Designing an antibody Fv against a DUF1844 protein

The starting design is an antibody Fv that reaches across the helices and loops of a DUF1844 domain-containing protein from Desulfobacterales. The structures and binding effects described here are all computed, and none is measured.

Target sequence: MPEINFITFLLSLNSSALVHLGQHADPTSGATAKNLPVAKQTIDVIAMLEEKTRGNLTDEEKRLLTNVLYELRLLYVKETGGE

Starting design: VH: QVQLVQSGAEVKKPGSSVKVSCKASGGIRLSDEFGWVRQAPGQGLEWVGSVFVALGKTNYARKFQGRVTITADKSSNIAYMELTSLRFEDTAVYYCARSNLVYPLFPPRIINTGMDVWGQGTTVTVSS VL: QSALTQPPSASGSPGQSVTISCTGTYNDLGDDNSVSWYQQHAGKVPKLMIFEDSKRPSGVPDRFSGSKSGNTASLTVSGLQAEDEADYYCSSFNTNTLYSVFGGGTKLTVL

Binder residues are marked HC (heavy chain) or LC (light chain) and numbered sequentially along each chain; unmarked residues belong to the target. The third HC binding loop, CDR-H3, lies against helical Leu11, Ser12 and Ser15 and loop residues Met1, Pro2, His24 and Pro27. In CDR-H1, HC Arg29 reaches Gln23, and HC Leu30 rests on the helix bearing Glu71, which forms a salt bridge with framework HC Lys74.

1. What happens with HC Leu105Gln, LC Lys55Ser and LC Asn96Leu? HC Leu105 rests on Ser12, LC Lys55 grazes Pro27, and LC Asn96 has no stable partner. Predicted binding is reduced, and the starting sequence remains the working design. The variant cannot be placed reliably on the target, so contacts offer no explanation.

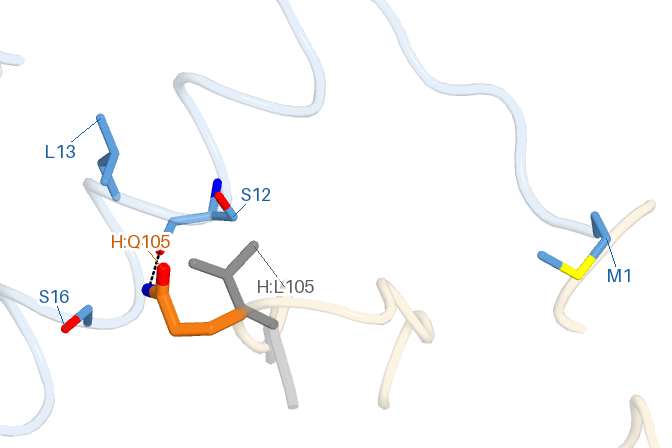
HC Leu105Gln near Met1, Ser12, Leu13 and Ser16, with the old side chain gray, the new one orange and target residues blue. Only one of the repeated predictions is pictured each time, with dashes for its possible hydrogen bonds; the text follows the consensus of the predictions, so the two can differ.

2. Suppose LC Asn96Leu is paired with HC Val102Ile, whose valine lies against His24? This variant is predicted to bind more tightly and becomes the working design. HC Ile102 keeps the His24 contact with a slightly larger side chain, and LC Leu96 reaches Met1. Either could help by burying more nonpolar surface.

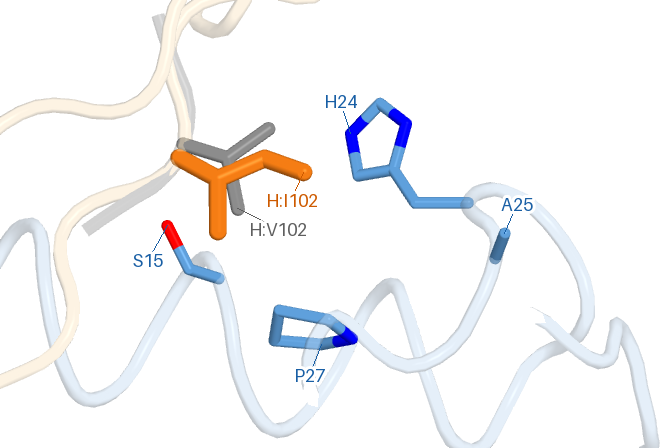
HC Val102Ile beside Ser15, His24, Ala25 and Pro27.

3. How do HC Arg29Lys and HC Tyr103Phe fare? The arginine hydrogen-bonds to Gln23 and touches Glu71; the tyrosine covers Leu11 and Ser12, with a backbone hydrogen bond to Ser15. Predicted binding is greatly improved, and both mutations are kept. HC Lys29 retains only Glu71. HC Phe103 adds a backbone bond to Ser12, while HC Phe52 meets Leu11 and HC Leu55 meets Ile7. Losing the hydroxyl may let the ring and its neighbors settle on this nonpolar patch, though the two mutations are not separated.

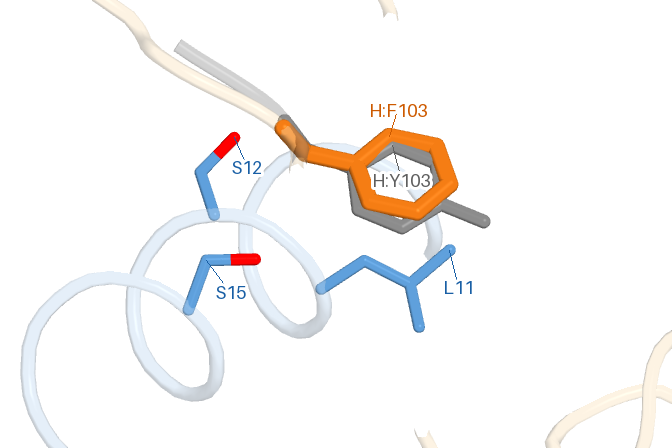
HC Tyr103Phe with Leu11, Ser12 and Ser15.

4. What about HC Pro104Leu, HC Leu105Pro and HC Arg109Lys? The proline sits on Pro27, the leucine now contacts Phe9 and Ser12, and the arginine brushes Pro2 and Pro27. The set is predicted to stabilize the complex and is carried forward. HC Leu104 and HC Pro105 hold Pro27 and Ser12 respectively, while HC Lys109 stays peripheral. HC Phe106 takes over Phe9, HC Leu55 gains Leu11, and LC Asp32 bonds to the Met1 backbone, although HC Phe103 loses its Ser12 bond. Moving the rigid proline may give the loop a better-fitting shape.

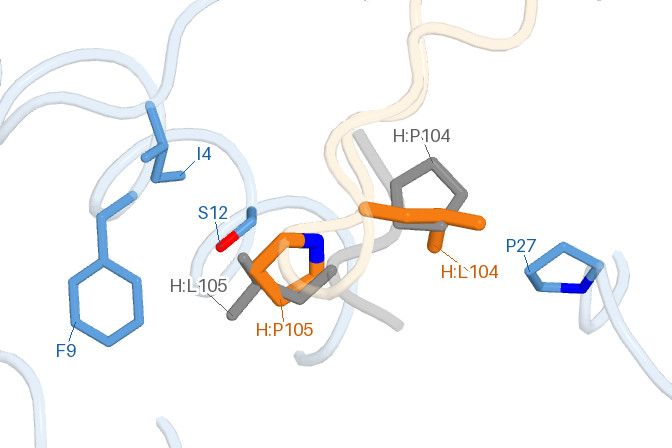
HC Leu105Pro and HC Pro104Leu among Ile4, Phe9, Ser12 and Pro27.

5. What follows from HC Lys29Arg, HC Glu33Leu and LC Asn33His? The lysine by now only skims Glu71, and the other two make no lasting contact. The combination is predicted to strengthen binding, and all three enter the working design. HC Arg29 regains its hydrogen bond to Gln23 and lies along Glu71 and Leu75. Its long reach and guanidinium group plausibly explain the gain, but indirect effects from the other two, still out of contact, remain possible.

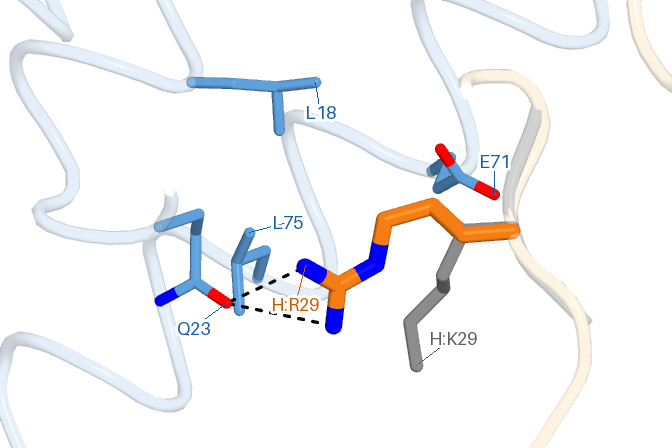
HC Lys29Arg with Leu18, Gln23, Glu71 and Leu75.

6. How does the target respond to HC Pro108Tyr, HC Ile111Phe and LC Leu96Val? The proline nestles against Met1, Pro2 and Ile4, the isoleucine against Pro27, and the leucine against Met1 and Pro2. Predicted binding is sharply reduced, so the working design stands. HC Phe111 keeps Pro27, but HC Tyr108 trades Met1 for Thr8 and the shorter LC Val96 loses contact. HC Ile110 and LC Asp32 also let go, suggesting that the fit around the target's N-terminus is disrupted.

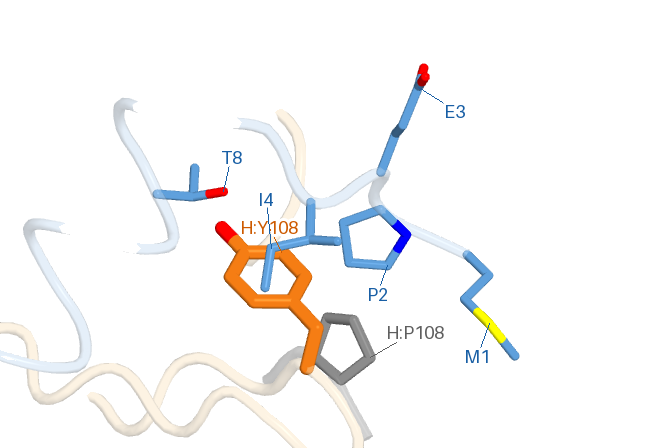
HC Pro108Tyr beside Met1, Pro2, Glu3, Ile4 and Thr8.

7. Where do HC Ile28Glu and HC Leu30Met lead? The isoleucine hardly reaches Glu71; the leucine lies on Asn67, Val68 and Glu71, bonding to Glu71 through its backbone. Predicted binding is essentially unchanged, and neither is adopted. HC Glu28 contacts Leu18, Gln23 and Leu75 and hydrogen-bonds to His24, as do HC Ser31 and HC Asn100. However, HC Met30 loses Val68 and the backbone bond, and HC Arg29 releases Gln23 and Glu71. Gains and losses apparently cancel.

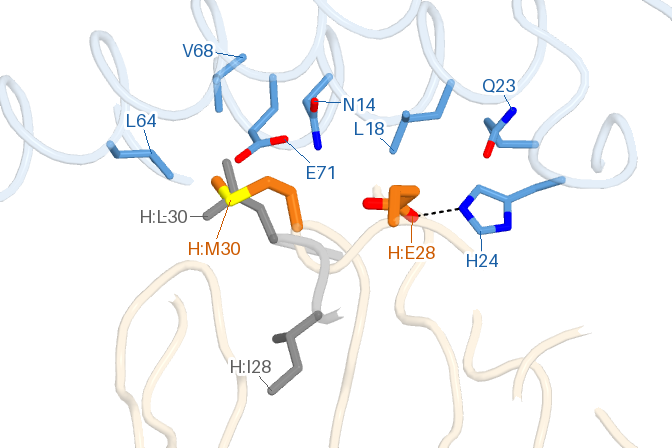
HC Leu30Met and HC Ile28Glu with Asn14, Leu18, Gln23, His24, Leu64, Val68 and Glu71.

8. What comes of HC Ala54Leu, HC Leu104Arg and HC Pro108Ile? The alanine lightly touches Leu11 and Leu64, the leucine now just grazes Ser12 and Pro27, and the proline contacts Met1, Pro2 and Ile4. The variant is predicted to bind much more weakly and is dropped. HC Leu54 packs against Leu11 and Leu64, and HC Arg104 bonds to Thr28, but HC Ile108 retains only Pro2. CDR-H1 also loses its hydrogen bonds to Gln23 and Glu71. The new contacts may come at the expense of the overall fit.

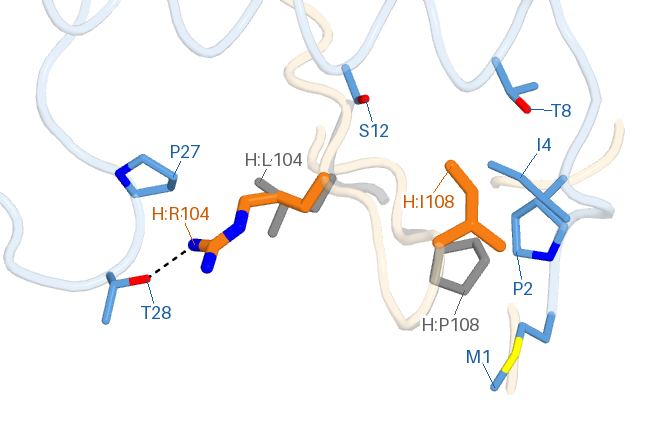
HC Pro108Ile and HC Leu104Arg with Met1, Pro2, Ile4, Thr8, Ser12, Pro27 and Thr28.

9. And HC Arg29Thr with HC Ile110Leu? The arginine spans Gln23, Glu71 and Leu75, while the isoleucine touches Pro2. The pair is predicted to destabilize the complex markedly and is set aside. Neither replacement holds a contact, and HC Leu30 loses its bond to Glu71. Threonine is probably too short, and leucine's different branching may fit Pro2 poorly.

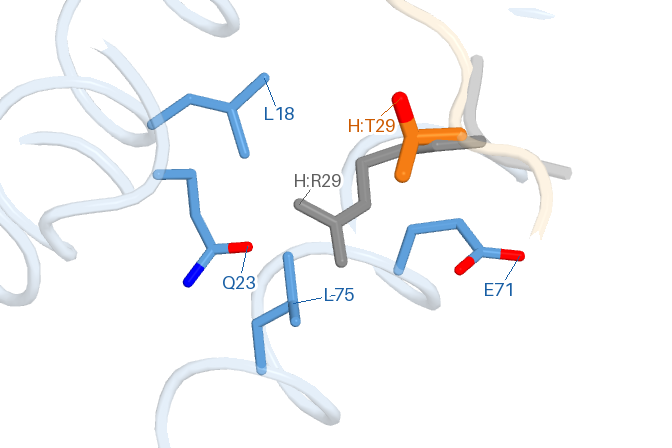
HC Arg29Thr near Leu18, Gln23, Glu71 and Leu75.

10. What do HC Leu101Ser and HC Pro105Ser do? The leucine skims Ser15, and the proline rests on Ser12. This variant is far inferior by the score and is not kept. HC Ser101 remains marginal and HC Ser105 hydrogen-bonds to Ser12, but HC Phe103 leaves Thr8 and LC Asp32 loses Met1. A more flexible, polar loop may cost more than the new bond returns.

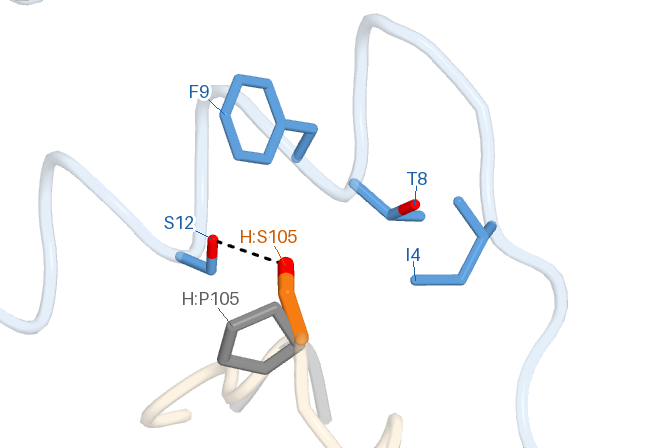
HC Pro105Ser with Ile4, Thr8, Phe9 and Ser12.

11. What if HC Leu101Ala accompanies HC Phe103Tyr? The leucine has only its light touch on Ser15; the phenylalanine covers Thr8, Leu11 and Ser12, with its backbone bonded to Ser15. Predicted binding is reduced, and both are discarded. The contacts persist, so they do not explain the decline. A hydroxyl that is costly to bury, or lost support within the loop, could be responsible.

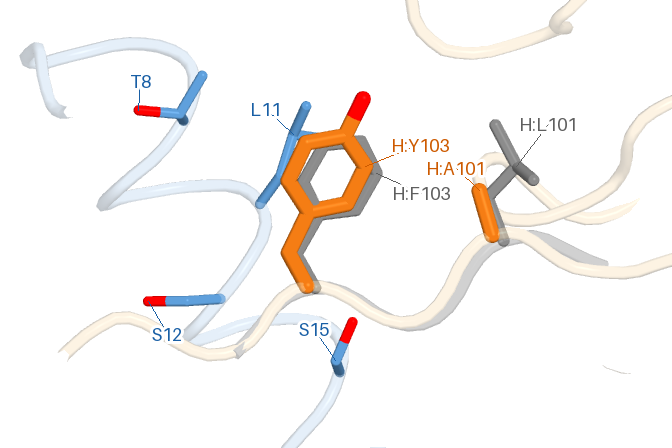
HC Phe103Tyr and HC Leu101Ala beside Thr8, Leu11, Ser12 and Ser15.

12. How about HC Arg29Asn, HC Phe103Met and LC Lys55Ile? The arginine bonds to Gln23, the ring lies over Thr8, Leu11 and Ser12, and the lysine now bonds to the Pro27 backbone. Together they are predicted to weaken binding greatly, and the working design stays. HC Asn29 scarcely reaches Glu71, HC Met103 loses Thr8, and LC Ile55 touches Thr28 but cannot donate a side-chain hydrogen bond. Losses at several sites probably add up.

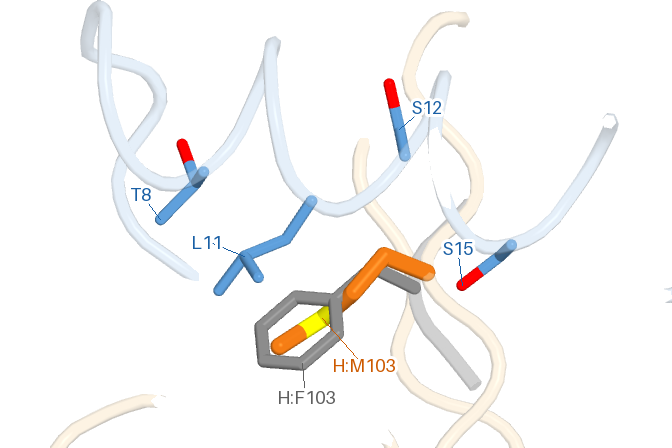
HC Phe103Met with Thr8, Leu11, Ser12 and Ser15.

13. What happens when HC Arg29Asn joins HC Leu101Tyr and HC Ile102Tyr? The arginine bridges Gln23 and the Glu71 helix, the leucine brushes Ser15, and the isoleucine sits on His24. Predicted binding is much reduced, so none is retained. HC Asn29 has no stable partner, HC Tyr101 remains marginal, and HC Tyr102 leaves His24 for Ser15, Val19 and Pro27. HC Leu30 loses its Glu71 bond and LC Leu96 loses Met1. The added aromatic packing seemingly cannot compensate.

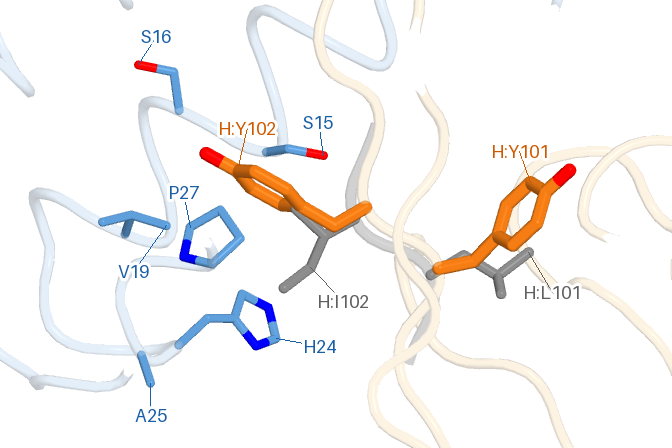
HC Ile102Tyr and HC Leu101Tyr among Ser15, Ser16, Val19, His24, Ala25 and Pro27.

14. Where do HC Arg29Leu, HC Ser31Gly and LC Leu96Asn take us? The arginine contacts Gln23, Glu71 and Leu75, the serine grazes Leu18 and His24, and the leucine covers Met1 and Pro2. The variant is predicted to bind more weakly and is passed over. HC Leu29 keeps only Glu71, HC Gly31 skims Asn14, and LC Asn96 disengages. Losing the Gln23 bond and the nonpolar cover on Met1 could both contribute.

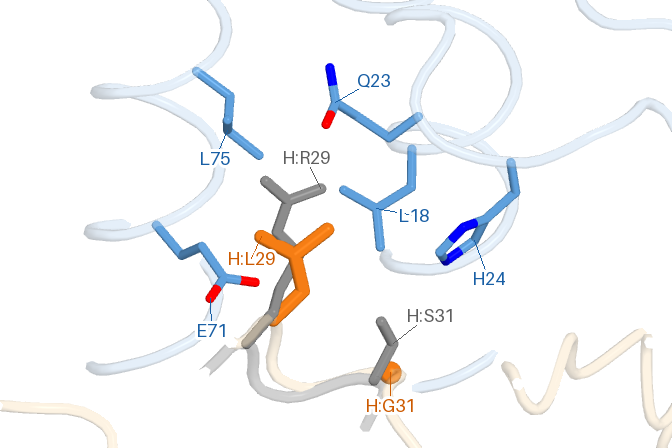
HC Arg29Leu and HC Ser31Gly with Leu18, Gln23, His24, Glu71 and Leu75.

15. What is the effect of HC Ile102Val, HC Phe103Tyr and LC Leu96Lys? The old residues sit, respectively, on His24, on Thr8, Leu11 and Ser12, and on Met1 and Pro2. The set is predicted to destabilize the complex and is not adopted. Both HC replacements keep their partners, though HC Leu104 takes over Pro27 from HC Ile111. LC Lys96 only brushes Met1, and its charge probably suits this nonpolar spot poorly.

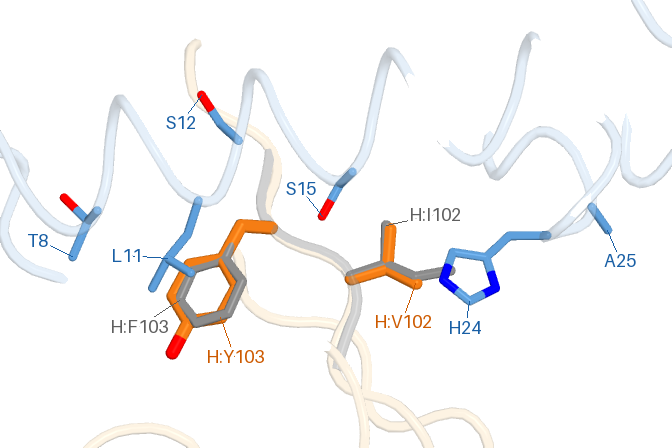
HC Phe103Tyr and HC Ile102Val with Thr8, Leu11, Ser12, Ser15, His24 and Ala25.

The best design is variant 5, which has a confidently modelled interface and is predicted to bind far more tightly than the start. It carries HC Glu33Leu, HC Val102Ile, HC Tyr103Phe, HC Pro104Leu, HC Leu105Pro, HC Arg109Lys, LC Asn33His and LC Asn96Leu.

Final design: VH: QVQLVQSGAEVKKPGSSVKVSCKASGGIRLSDLFGWVRQAPGQGLEWVGSVFVALGKTNYARKFQGRVTITADKSSNIAYMELTSLRFEDTAVYYCARSNLIFLPFPPKIINTGMDVWGQGTTVTVSS VL: QSALTQPPSASGSPGQSVTISCTGTYNDLGDDHSVSWYQQHAGKVPKLMIFEDSKRPSGVPDRFSGSKSGNTASLTVSGLQAEDEADYYCSSFNTLTLYSVFGGGTKLTVL

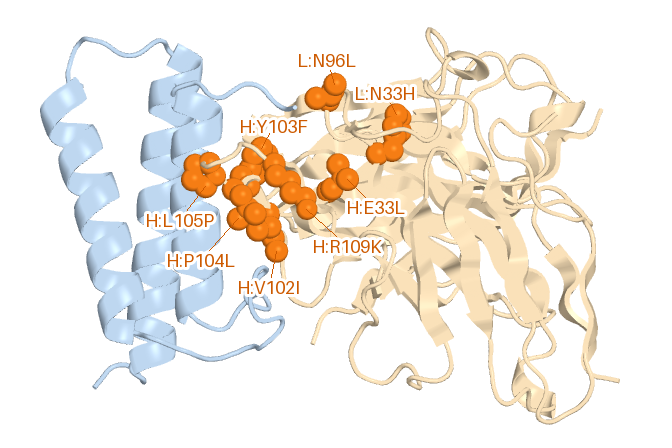
The final complex, with the target pale blue, the binder pale orange and side chains that differ from the start as orange spheres.

What does this target want? Every variant combines mutations, so preferences at single positions are inferences. The predictions favor nonpolar cover on the helix from Ile7 to Ser12, supplied by HC Phe103, HC Phe52, HC Leu55 and a rigid HC Pro105. They favor snug nonpolar side chains around Met1 and Pro2, from HC Pro108, HC Ile110 and LC Leu96, with HC Ile102 on His24 and HC Ile111 on Pro27. Long, positive side chains suit the polar sites: HC Arg29 at Gln23 and Glu71, HC Lys74 at Glu71 beside the nonpolar HC Leu30, and LC Lys55 at the Pro27 backbone.

The predictions argue against shorter, uncharged residues at HC 29, tyrosine or methionine at HC 103, polar residues at HC 105 or LC 96, and replacing HC Leu101 or HC Pro108. They also discourage adding bulk or hydrogen bonds at the expense of existing packing.